Recognition of NADH-quinone oxidoreductase subunit E by a helical minibinder

The site posed a problem of mixed chemistry: acidic side chains and exposed backbone lay among aromatic and aliphatic groups. A binder had to cover the nonpolar surface while compensating polar groups for the water it displaced. The target was subunit E of NADH-quinone oxidoreductase from a Chloroflexota bacterium. All structures and binding effects here were model predictions, and experiments might show otherwise.

Target sequence: MVIDQSSLRKNLIERFPRVRSNLLPALHYIHSEFGNLPDWAMEVTGWHLGIPVSEVFGAATSYSELRIEPLPQTLLRICNGLGCDSIESKKLKETIQIKFSDNPDIEIDMIPCAFLCALAPAVEVNGKWIGRANIEKISAELIAEG

Starting binder sequence: SRSEKEIKILRRMFMKLADEVHEKAFKGEISLKEVEEIIELVKKYIRFVRRLKRESKDGKLTPEEKKFLRFLRFFWRMLKRIKKELEQ

The 88-residue binder had three helices. The first lay against target Trp47 and Pro52 to Ser54, the second met the loop around target Asp102, and the third crossed target Phe57, Asp39 and Glu43. Each candidate was made from and compared with the reference, the best design up to that point.

1. Binder Glu23 to Asn, Phe26 to Leu and Arg54 to Val together were predicted to diminish binding. Leu26 still rested on target Trp47, and Val54 met target Gln97, but binder His22 lost its contacts with target Glu43 and Trp47. That loosening of the first helix may have been the cost, though no single substitution could be blamed.

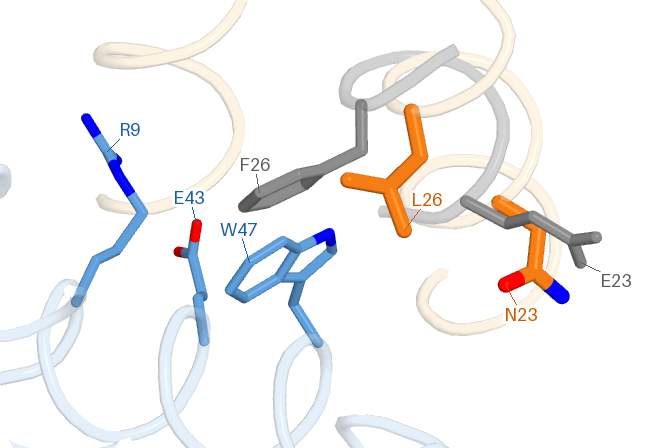
Binder Phe26 to Leu and Glu23 to Asn near target Arg9, Glu43 and Trp47, with old side chains gray, new ones orange and target residues blue. These views use one predicted model apiece and draw its polar contacts as dashes; the discussion ignores those that don't recur across predictions.

2. With Lys66 to Glu and Ile82 to Arg, both in the third helix, the binder was predicted to bind more tightly. Position 66 had no stable target contact either way. Arg82, however, formed a salt bridge with target Glu43, which isoleucine could not offer, and binder His22 gained hydrogen bonds to target Trp47. The new charge pair was the likelier cause, and this candidate became the reference.

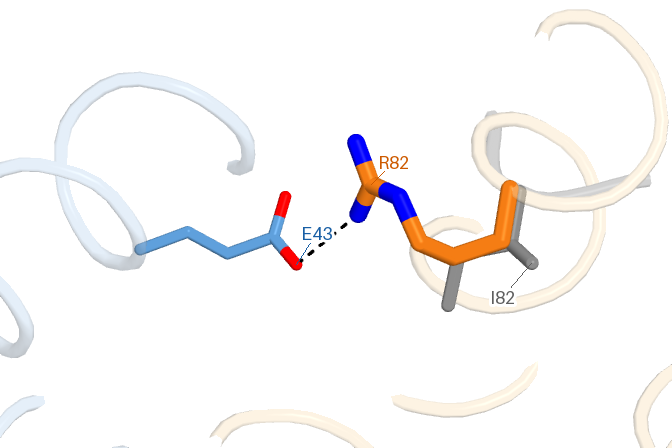
Binder Ile82 to Arg beside target Glu43.

3. Binder Asp19 to Ile with Arg77 to Asn was strongly disfavored by the calculation, which could not place the binder reliably. In the reference, Asp19 had hydrogen-bonded to the backbone of target Val53 and Ser54 and to the Ser54 side chain, while Arg77 had paired with target Asp39. Isoleucine's side chain cannot hydrogen-bond and asparagine has no charge, so either loss could have contributed.

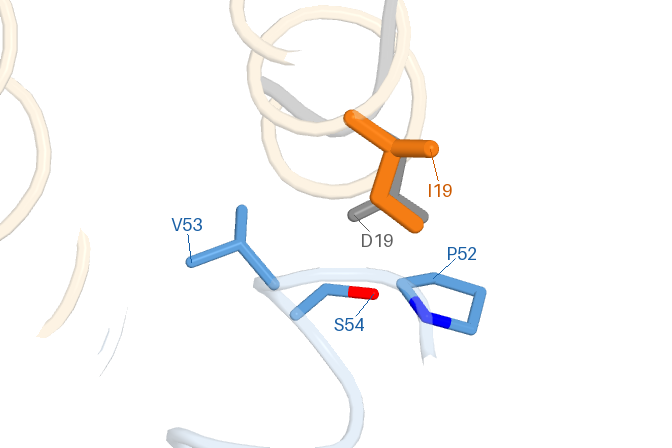
Binder Asp19 to Ile, laid onto the earlier design's pose, with target Pro52, Val53 and Ser54.

4. His22 to Ser, in the binder's first helix, was computed to be favorable. Histidine had touched target Glu43, Gly46, Trp47 and Val53. Serine kept the Val53 contact and hydrogen-bonded to Glu43, while binder Phe26 gained contact with target Glu43 and Val44. A smaller polar residue perhaps let the helix seat better, even though binder Arg77 lost its salt bridge. The substitution was carried forward.

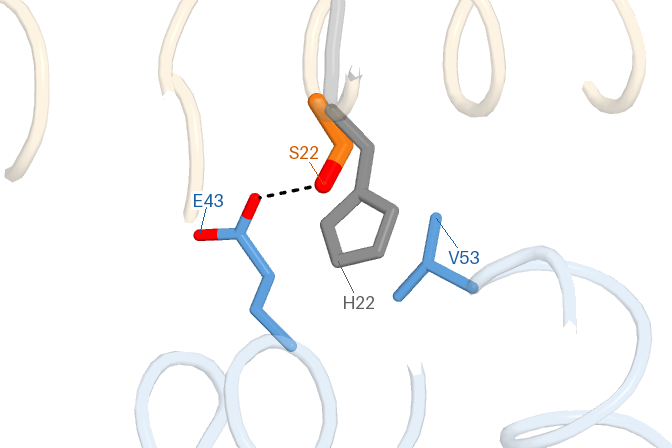
Binder His22 to Ser with target Glu43 and Val53, the old binder laid onto the new pose.

5. Changing binder Met78 to Gly was predicted to weaken binding greatly. Methionine had lain against target Glu43, and glycine made no lasting contact. The deletion probably left a gap at the interface, and glycine's flexibility may also have destabilized the third helix.

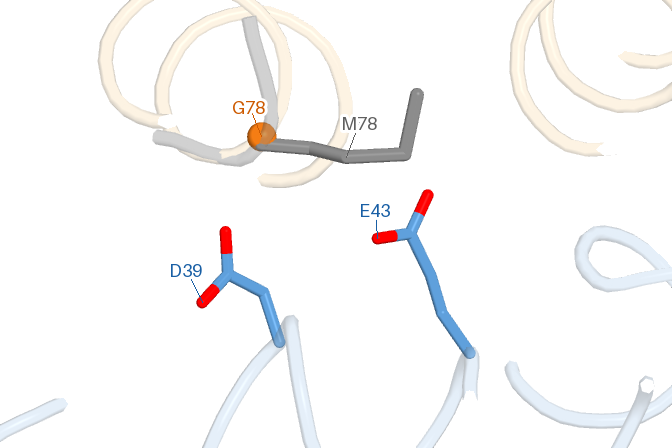
Binder Met78 to Gly near target Asp39 and Glu43.

6. The calculation favored binder Val21 to Ala, Phe26 to Arg and Lys60 to Glu in combination. Only position 26 touched the target: arginine stayed on Trp47 but gave up phenylalanine's contacts with Glu43 and Val44. Binder Ser22 gained a hydrogen bond to Trp47. A guanidinium group can lie favorably against an indole ring, but the gain could not be assigned to one substitution. All three entered the reference.

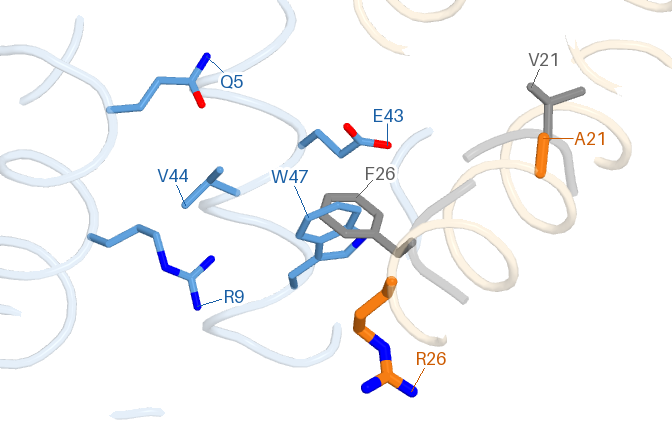
Binder Phe26 to Arg and Val21 to Ala, with target Gln5, Arg9, Glu43, Val44 and Trp47.

7. The candidate bearing Arg70 to Asn and Arg81 to Lys was predicted to bind far more weakly. Arg70 had stretched across target Phe57, Thr61 and Ile68 and paired with Glu69, whereas asparagine only grazed Phe57. Lys81, although still positive, lost arginine's salt bridges to target Asp39 and Glu43. Both losses plausibly contributed.

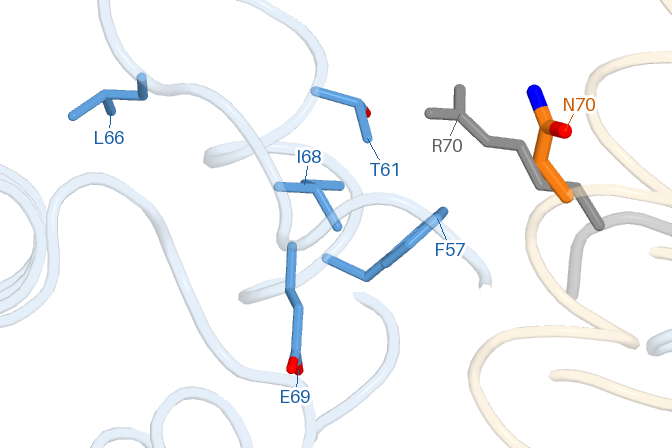
Binder Arg70 to Asn with target Phe57, Thr61, Leu66, Ile68 and Glu69.

8. Binder Trp76 to His left predicted binding essentially unchanged. Either ring rested on target Pro104, suggesting that this contact did not need the full indole. The reference kept tryptophan.

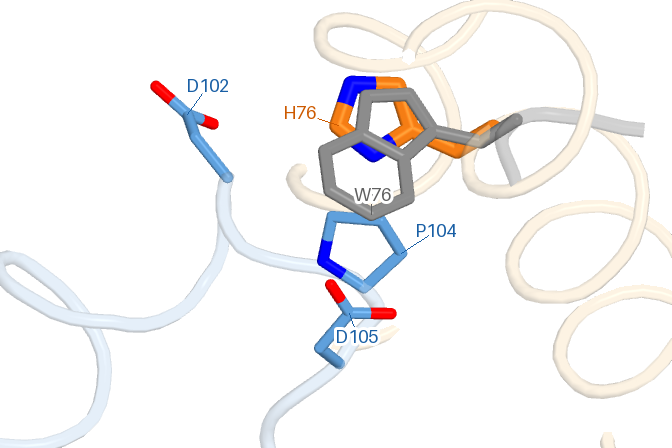
Binder Trp76 to His beside target Asp102, Pro104 and Asp105.

9. Binder Asp19 to Asn, Arg81 to Met and Arg82 to Asn were jointly computed to be highly unfavorable. Asn19 preserved the hydrogen bonds to target Val53 and Ser54, but positions 81 and 82 lost their salt bridges to the target's Asp39 and Glu43 patch. New charge pairs from binder Arg77 did not compensate. The contacts pointed to the missing arginines, although a cost from neutralizing Asp19 remained possible.

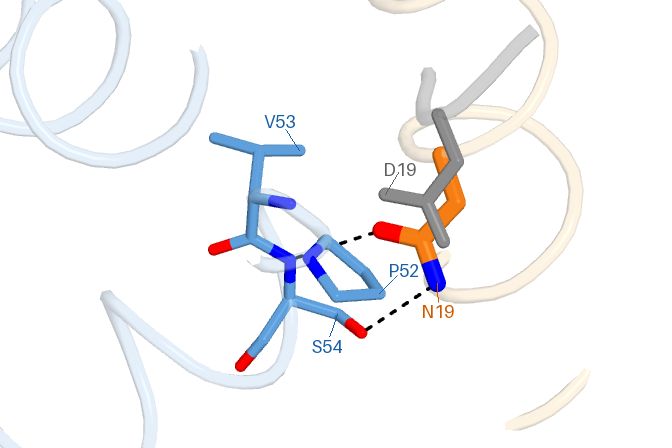
Binder Asp19 to Asn with target Pro52, Val53 and Ser54.

10. The substitution of binder Ser22 to Thr was predicted to diminish binding. Threonine touched target Glu43 but lacked serine's hydrogen bonds to Glu43 and Trp47 and its contact with Val53. Binder Met78 also parted from Glu43. The extra methyl group probably kept the hydroxyl from its best position in a confined space.

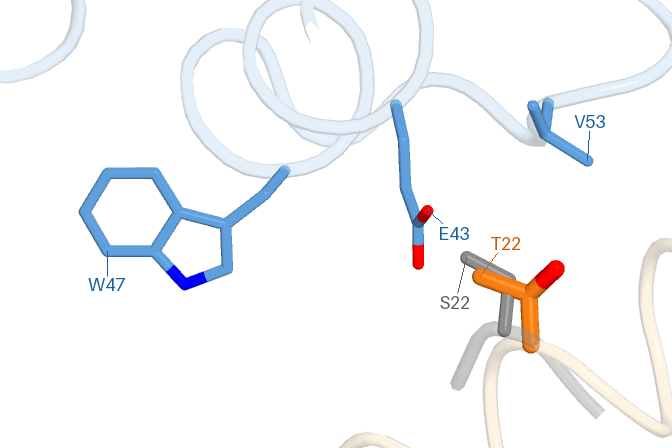
Binder Ser22 to Thr among target Glu43, Trp47 and Val53.

11. Ala25 to Phe, Arg54 to Asn and Arg82 to Thr gave a binder predicted to bind more weakly. Phe25 added a contact with target Trp47, but position 54 lost target Gln97 and position 82 its salt bridge to Glu43. Binder Lys80 also lost its pairing with target Asp105. The added aromatic packing apparently did not repay these losses.

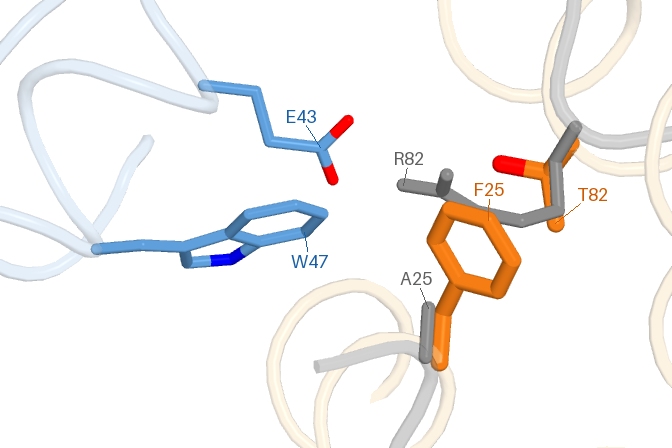
Binder Ala25 to Phe and Arg82 to Thr near target Glu43 and Trp47.

12. Binder Arg70 to Phe was disfavored by the calculation. The ring packed against target Phe57, Ile68 and Leu71, but the Thr61 contact and Glu69 salt bridge disappeared. In the second helix, binder Arg50 also exchanged some of its backbone partners. Arginine seemingly suited position 70 because it combined a nonpolar stem with a charged tip.

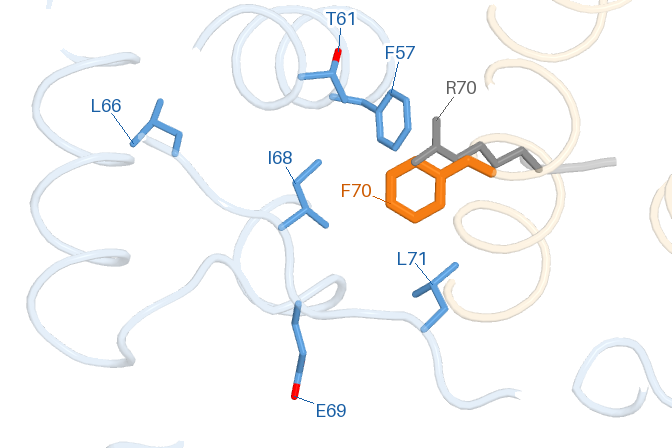
Binder Arg70 to Phe with target Phe57, Thr61, Leu66, Ile68, Glu69 and Leu71.

13. Combining binder Ser22 to Gly, Arg54 to Ala and Arg82 to Leu was predicted to diminish binding sharply. None of the new residues held a target contact, so the serine's hydrogen bonds, the packing on target Gln97 and the salt bridge to target Glu43 vanished together. Their separate costs could not be resolved.

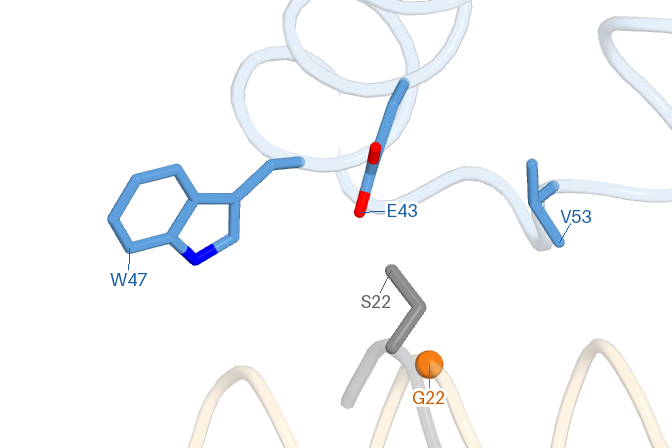
Binder Ser22 to Gly with target Glu43, Trp47 and Val53.

14. Binder Arg70 to Lys with Arg73 to Tyr was computed to be unfavorable. Lys70 touched target Ile68 and Leu71 without pairing with Glu69, and Tyr73 lay on target Leu71 and Pro72, where arginine had reached Pro104 and Glu107. The binder shifted, and its Arg47 lost the salt bridge to target Asp102. The two arginines may have helped fix its position.

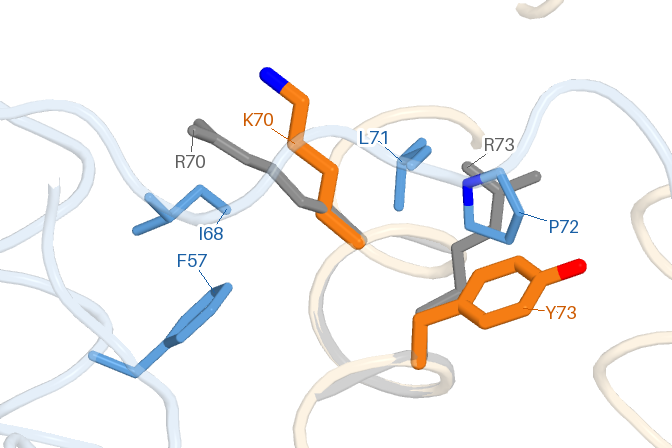
Binder Arg70 to Lys and Arg73 to Tyr with target Phe57, Ile68, Leu71 and Pro72, the old binder laid onto the new pose.

15. With Asp19 to Tyr alone, the binder was predicted to bind much more weakly. Tyrosine still touched target Pro52 but made none of the hydrogen bonds to Val53 and Ser54, and nearby binder Ser22 lost its own. Backbone amides at the start of a helix, as here, are well served by a compact acceptor, a role the bulky ring presumably could not fill.

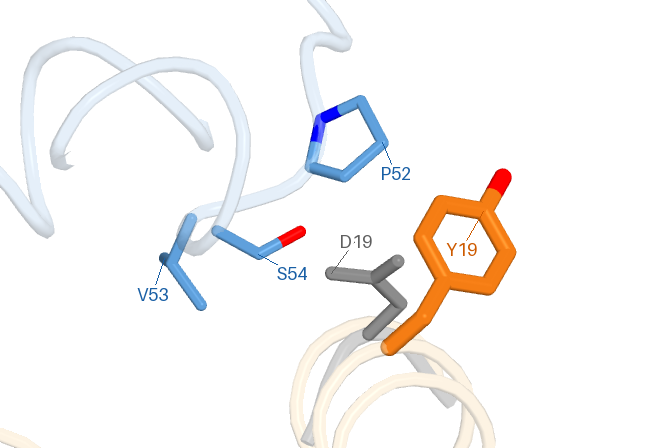
Binder Asp19 to Tyr against target Pro52, Val53 and Ser54.

16. The calculation strongly disfavored the reversion of binder Arg82 to Ile. The salt bridge to target Glu43 disappeared, and binder Ser22 lost hold of target Trp47 and Val53. This isolated substitution supported Arg82 as the source of the gain in candidate 2.

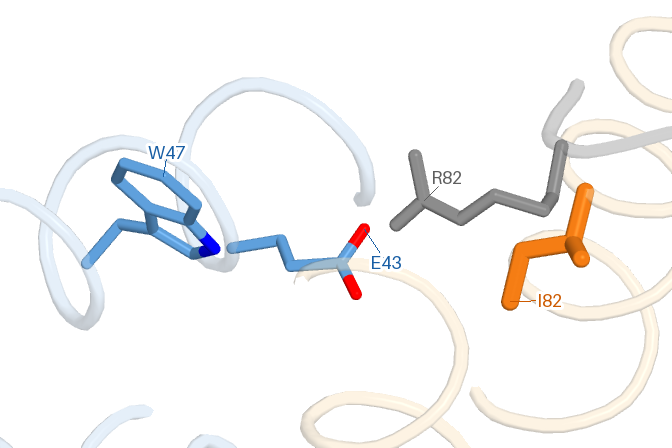
Binder Arg82 to Ile near target Glu43 and Trp47.

17. Binder Arg81 to Leu was computed to be very unfavorable. Arginine had paired with both target Asp39 and Glu43 while packing on Trp40, and leucine merely brushed Trp40. Taken with the lysine and methionine candidates, this suggested a need for both the reach and the broad charged head of arginine.

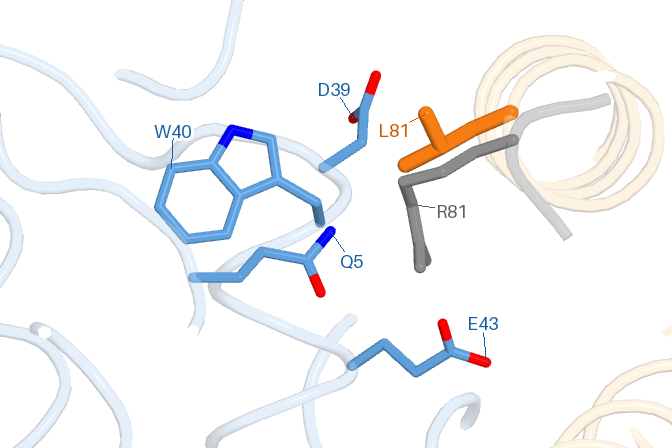
Binder Arg81 to Leu with target Gln5, Asp39, Trp40 and Glu43.

18. Far weaker binding was predicted for binder Arg77 to Leu with Arg81 to Asn. Leu77 stayed against target Asp39 and traded Pro70 for Leu71. Asn81 hydrogen-bonded to Asp39, but one neutral bond was probably a poor replacement for two salt bridges and the packing on target Trp40.

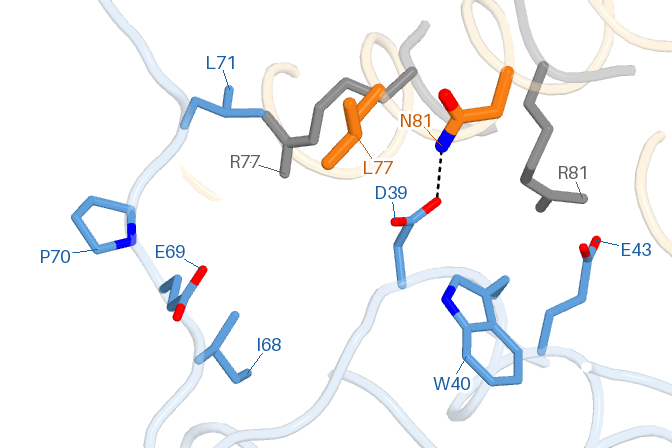
Binder Arg77 to Leu and Arg81 to Asn with target Asp39, Trp40, Glu43 and Ile68 to Leu71.

Candidate 6 was the best overall, carrying Val21 to Ala, His22 to Ser, Phe26 to Arg, Lys60 to Glu, Lys66 to Glu and Ile82 to Arg. It was predicted to bind far more tightly than the starting design, and its interface was modelled with confidence.

Final binder sequence: SRSEKEIKILRRMFMKLADEASEKARKGEISLKEVEEIIELVKKYIRFVRRLKRESKDGELTPEEEKFLRFLRFFWRMLKRRKKELEQ

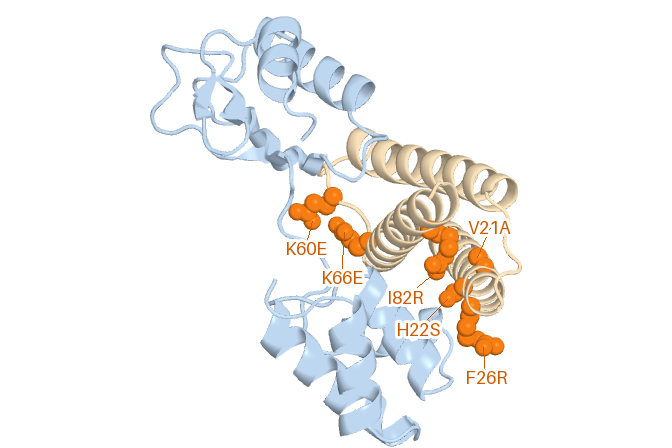
The final complex, with the target pale blue, the binder pale orange and side chains that differ from the start as orange spheres.

The predictions favored arginine at binder positions 81 and 82, facing the acidic patch of target Asp39 and Glu43, and at position 70, spanning the surface from target Phe57 to Glu69. They favored a compact acceptor, aspartate, at position 19 for target Val53 and Ser54, a small unbranched hydroxyl at 22, and the bulk of methionine at 78. Binder Phe71 and Phe74 covered target Phe57, and Arg47 and Arg50 held the loop around target Asp102, though these four were never varied. Position 76 tolerated a smaller ring, and Arg26 was supported only in combination. The changes to avoid, by these calculations, were removing the arginines at 70, 81 or 82, placing a bulky or nonpolar residue at 19, branching at 22 and glycine at 78.